Substitutions in a nanobody against a Pseudomonadota regulatory protein

The target is a regulatory protein from Pseudomonadota, possibly one domain of it: MRYSPEALMAFVETVSCGSFSAAARRLRKSQSTISTAIAHLEADLGFSLFDRSSRQPVLTEEGKRVLSYVQAILSASDRLDEVALTLSGETEARLTFVLSDTLHPDSLEELMVAV

The starting nanobody, numbered sequentially along its chain: QVQLQESGGGLVMTGGSLRLSCAVSGRTYTIFSMAWFRQAPGKEREFVSGMIFYNGNTYSADSVKDRFTISRDKTKNTVYLQMNSLKPEDTAVYYCAASSRVYDTVAEFVKNVRYWGQGTQVTVSS

All structures and binding outcomes here are predictions from modeled complexes, not measurements.

The first candidate is T28R+T30W, in the binder's CDR1. Thr28 and Thr30 make backbone hydrogen bonds to target Ser16 and Gln71, respectively. The predicted effect on binding, judged against the start, is a large improvement, and this becomes the current lead. Trp30 lies against target Met9, Val12, Gln71 and Leu74 and hydrogen-bonds to Glu13, while Arg28 meets target Met9 and Asp78. The indole plausibly suits this largely nonpolar patch, partly taking over from binder Tyr29, but either substitution could contribute.

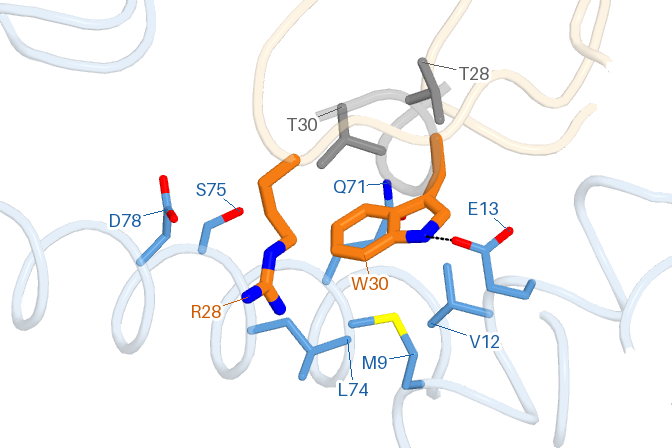
T30W and T28R, with old side chains gray, new ones orange and target residues blue, including Met9, Val12, Glu13, Leu74 and Asp78. These views use one predicted model apiece and draw its polar contacts as dashes; the discussion ignores those that don't recur across predictions.

Next is W30T+I52L, replacing that indole along with CDR2's Ile52, which has no stable target contact. Scoring suggests much poorer binding. Thr30 touches target Val12 and Ser16 but misses Met9 and Leu74, and Leu52 stays off the interface. The lost coverage is a likely cause, though the pair cannot establish it.

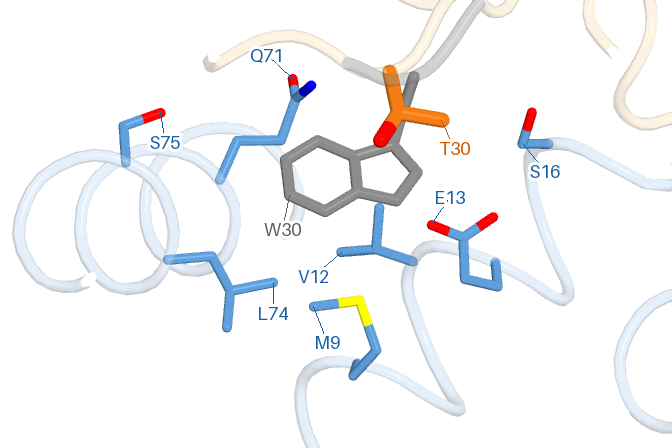
W30T beside target Met9, Val12, Ser16, Gln71 and Leu74.

F32Y+D104W changes CDR1's Phe32, which contacts target Val12, Val15, Ser16, Leu67 and Gln71, and CDR3's Asp104, which forms a salt bridge with target Lys64. The computed verdict is sharply reduced binding. Tyr32 keeps only Val15 and Ser16, and Trp104 rests on target Leu59 and Lys64 without pairing charges. A hydroxyl in a greasy site, the missing salt bridge, or both may be responsible.

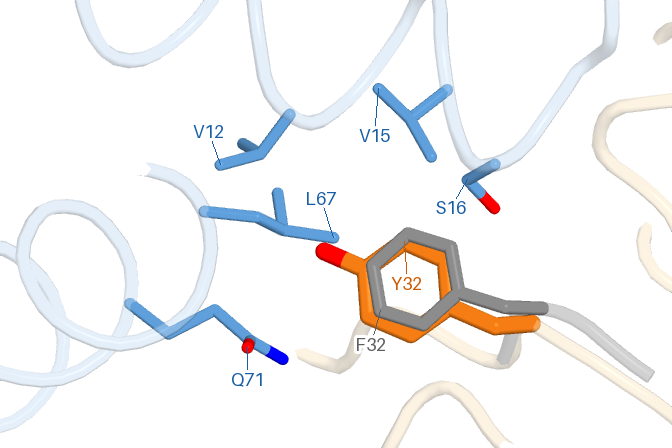
F32Y with target Val12, Val15, Ser16, Leu67 and Gln71.

S100N+V102F falls in CDR3, where Ser100 bonds through its backbone to target Gln71 and Val102 touches target Leu59, Lys64 and Leu67. Predicted affinity goes up, and both substitutions join the current lead. Asn100 keeps the backbone bond, while Phe102 retains the valine's partners and adds target Val15. Fuller hydrophobic packing is a reasonable explanation, although neither change is tested alone.

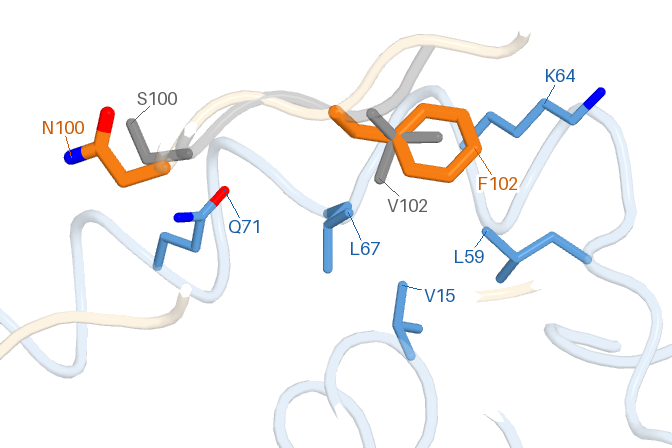
V102F and S100N with target Val15, Leu59, Lys64, Leu67 and Gln71.

A107E replaces a CDR3 alanine that has no lasting contact with the target. With this substitution, the modeled complex stays about as strong as before. Glu107 finds no partner either, which probably explains the indifference, and the current lead keeps Ala107.

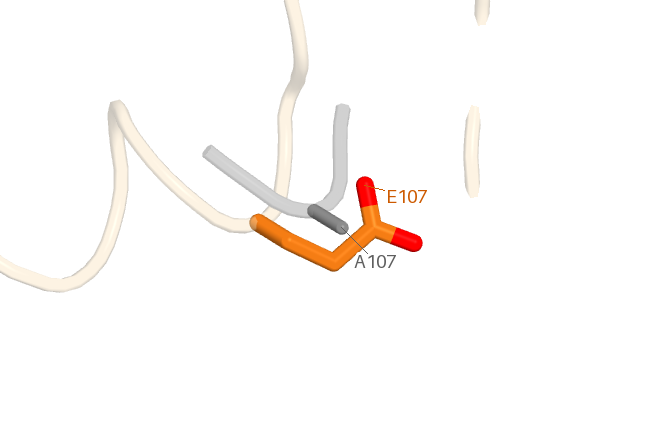
A107E, with no target residue near enough to draw.

F53R alters CDR2's Phe53, which only grazes target Val15, Ser16, Cys17 and Gly18. The predicted effect on binding, relative to the current lead, is a large reduction. The variant cannot be placed reliably on the target, so there are no new contacts to interpret. Phe53 might help shape the binder's loops.

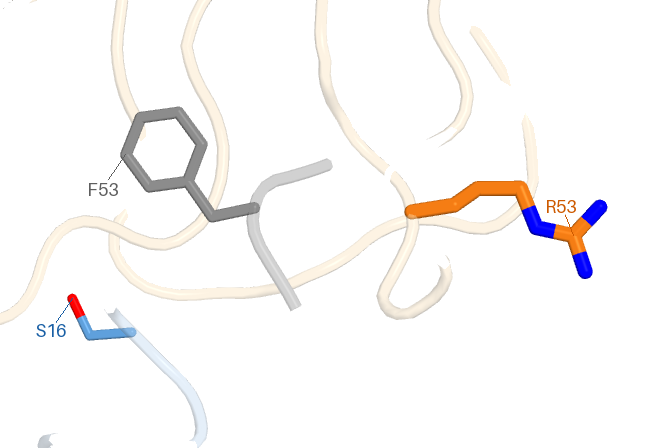
F53R laid onto the earlier design's pose, beside target Ser16.

In W30L+D104Q, the outgoing Trp30 covers the target patch around Met9 and Leu74, and Asp104 pairs with target Lys64. Scoring points to poorer binding. Leu30 makes only a backbone bond to target Gln71, and Gln104 hydrogen-bonds to Lys64 in place of the salt bridge. Leucine may be too small for the patch, and the lost charge could also matter.

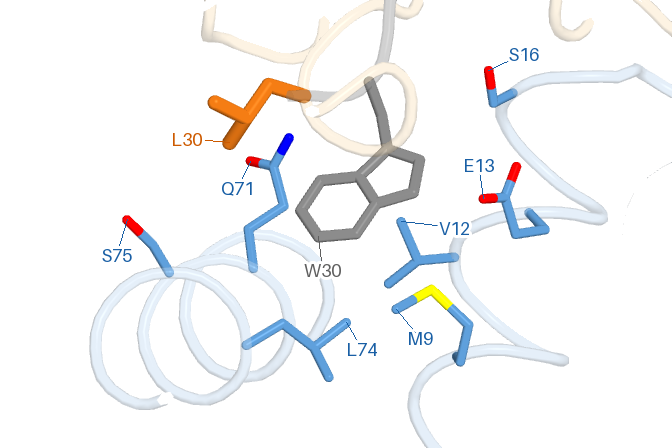
W30L with target Met9, Val12, Glu13, Gln71 and Leu74.

F32K+Y54L replaces two binder rings: Phe32, seated among target Val12, Val15 and Leu67, and CDR2's Tyr54, against target Val15, Val58 and Leu59. The predicted verdict is greatly reduced binding. No dependable bound arrangement emerges. Burying a lysine among nonpolar groups is probably costly, but its share cannot be separated from that of Y54L.

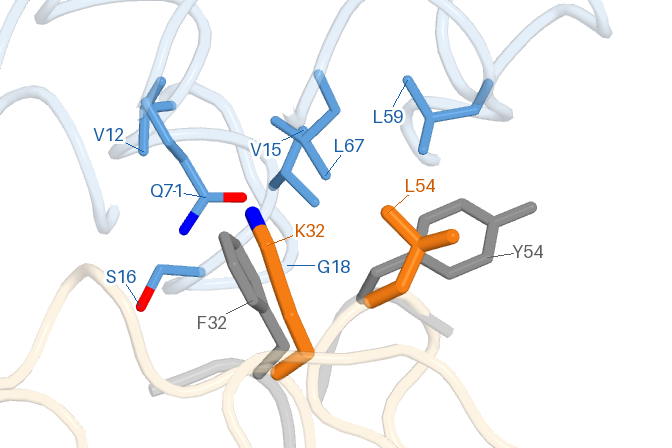
Y54L and F32K laid onto the earlier design's pose, with target Val12, Val15, Leu59 and Leu67.

R28Q+Y54G changes the same tyrosine together with Arg28, which in the current lead forms a salt bridge with target Glu82. Predicted affinity goes down. Gln28 touches target Asp78 with no charge to offer, and Gly54 merely skims the surface near target Val15 and Gly18. Losing either the ion pair or the ring could account for the drop.

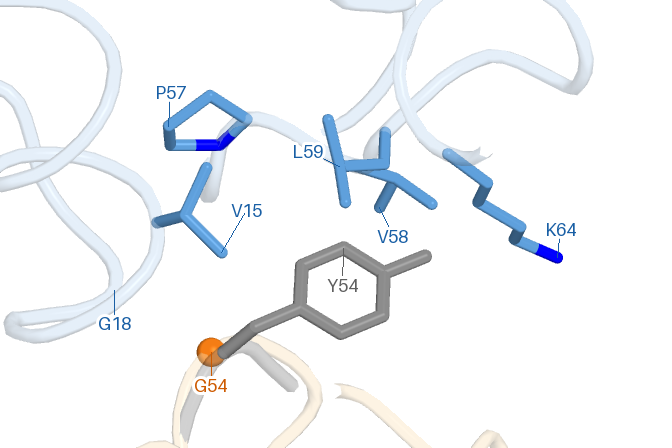
Y54G with target Val15, Gly18, Val58 and Leu59.

W30T now comes alone, exchanging the indole that contacts target Met9, Val12, Ser16, Gln71 and Leu74. Owing to this substitution, the modeled complex weakens. Thr30 still hydrogen-bonds to target Glu13 and bonds through its backbone to Gln71, but packs only against Val12. Since the Glu13 bond survives, tryptophan's advantage seems to lie in its broad surface.

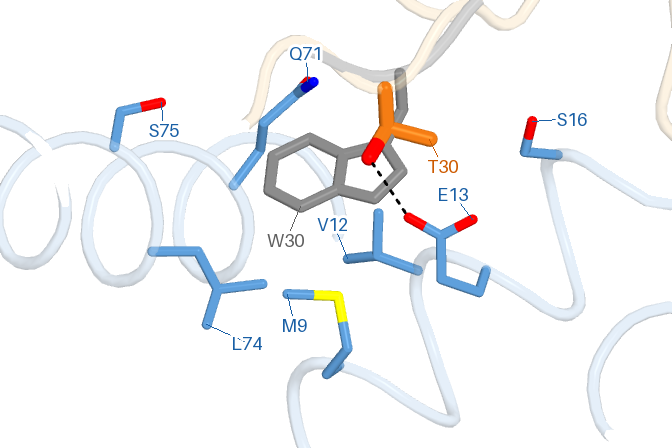
W30T with target Met9, Val12, Glu13, Gln71 and Leu74.

I52L also comes alone, at a CDR2 position with no persistent target contact. Its computed effect on binding is an improvement, and it joins the current lead. Leu52 has no steady partner either. Binder Tyr54 trades target Val58 for Lys64, and Arg28 loses its bridge to target Glu82, but these shifts do not clearly explain the gain. The same substitution was part of a losing pair on an earlier lead, so a pair's result need not apply to each member.

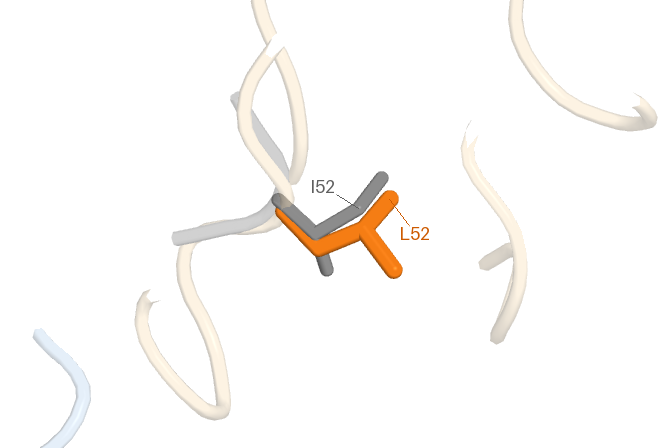
I52L, with no target residue close enough to show.

F53G+N100T replaces Phe53, lightly touching the target from Val15 to Gly18, and Asn100, whose backbone bonds to target Gln71. Scoring suggests far poorer binding. The model settles on no trustworthy placement. Glycine might loosen CDR2, though Thr100 could contribute too.

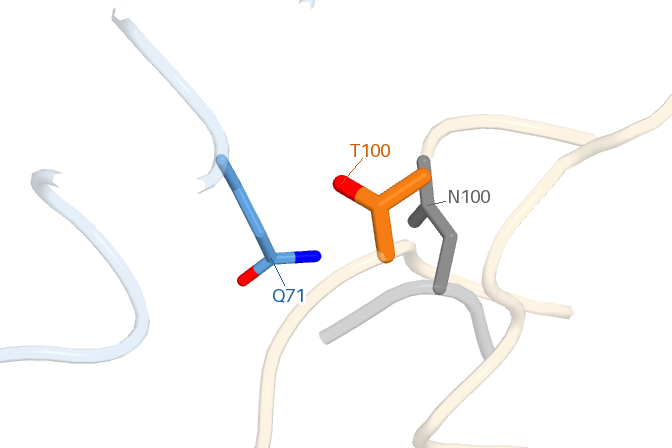
N100T beside target Gln71.

F53Y adds just a hydroxyl to the ring that brushes target Val15 through Gly18. The computed verdict is strongly reduced binding. Tyr53 packs against target Ser16, and binder Lys74 gains a backbone bond to target Arg26. These contacts do not explain the loss; perhaps the ring's surroundings cannot accommodate an extra polar group.

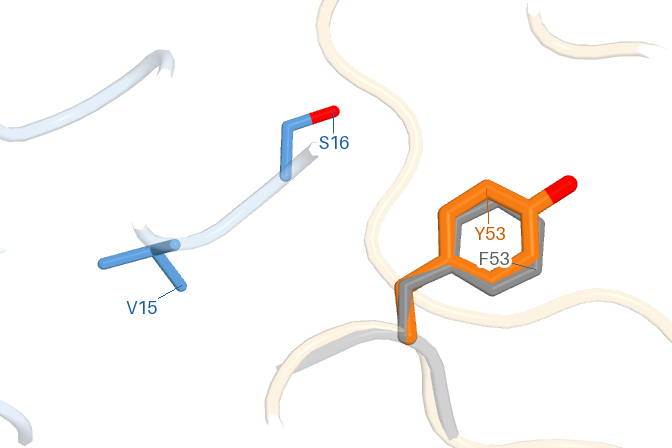
F53Y with target Val15 and Ser16.

R28H+F53Q changes Arg28, now salt-bridged to target Asp78, and again Phe53 at its glancing contact. Predicted affinity falls steeply. His28 hydrogen-bonds to Asp78 without the salt bridge, Gln53 hardly reaches the target, and binder Arg72 loses its bond to the backbone of target Ser16. Given the single substitutions at position 53, removing phenylalanine is probably a substantial part of the cost.

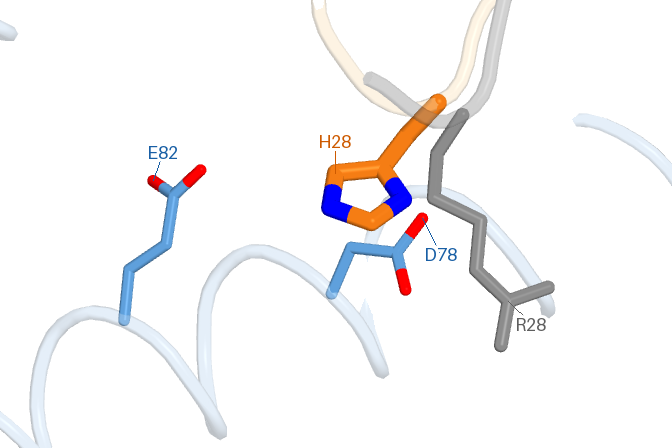
R28H with target Asp78 and Glu82, the old binder laid onto the new pose.

F53T puts a small, branched residue where Phe53 skirts target Val15 and Ser16. Owing to this change, the complex is expected to weaken greatly. No reliable pose is found. With charged, polar and even closely related aromatic replacements all faring badly, Phe53 may have a structural role that its sparse contacts conceal.

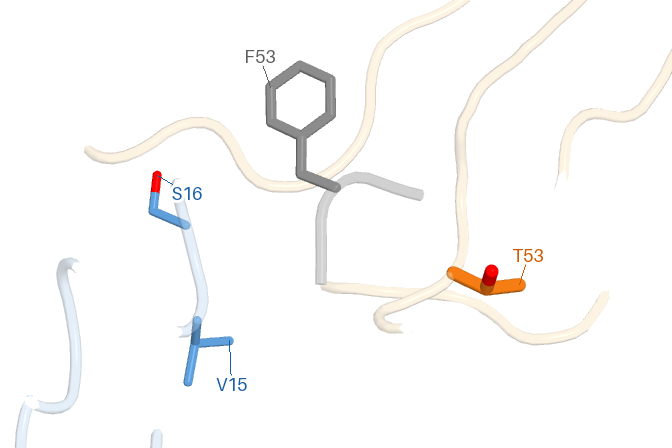
F53T laid onto the earlier design's pose, with target Val15 and Ser16.

Y54F+D104F changes Tyr54, against target Val15, Leu59 and Lys64, and Asp104, paired with Lys64 but near the like-charged target Glu61. The predicted effect on binding is a large reduction. Phe54 makes only faint contact, while Phe104 lies against Glu61 and Lys64. Any relief of charge repulsion seems outweighed by losing the salt bridge, the tyrosine's packing, or both.

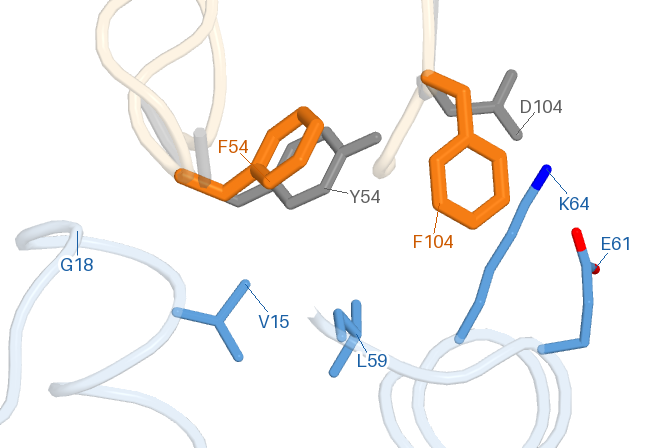
Y54F and D104F with target Val15, Gly18, Leu59, Glu61 and Lys64.

The best design overall carries T28R+T30W+I52L+S100N+V102F and is predicted to bind far better than the start, with a confidently modeled interface: QVQLQESGGGLVMTGGSLRLSCAVSGRRYWIFSMAWFRQAPGKEREFVSGMLFYNGNTYSADSVKDRFTISRDKTKNTVYLQMNSLKPEDTAVYYCAASNRFYDTVAEFVKNVRYWGQGTQVTVSS

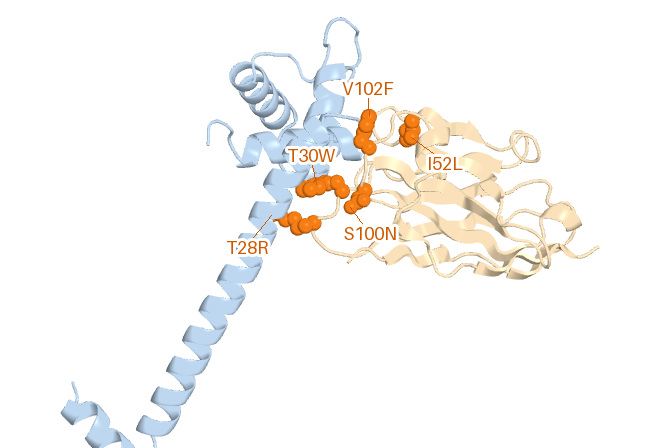
The final complex, target pale blue and binder pale orange, with side chains that differ from the start as orange spheres.

For this target, the predictions favor aromatic side chains over two nonpolar patches. Binder Trp30 covers target Met9, Val12 and Leu74, while binder Phe32, Tyr54 and Phe102 share the surface formed by target Val15, Leu59 and Leu67. Around them, the favored design has complementary charges, with Arg28 facing target Asp78 and Asp104 facing target Lys64. Binder Ile31 and Asn100 add backbone bonds, and framework Arg72, Thr75 and Asn77 engage the target between Ser16 and Arg26.

Single substitutions support tryptophan at 30, leucine at 52 and phenylalanine at 53, whereas the preferences at 28, 32, 54, 100, 102 and 104 rest on paired changes. The predictions argue against shrinking Trp30, making Phe32 more polar, replacing Tyr54 or neutralizing either salt bridge, and most firmly against replacing Phe53, however little of the target it touches.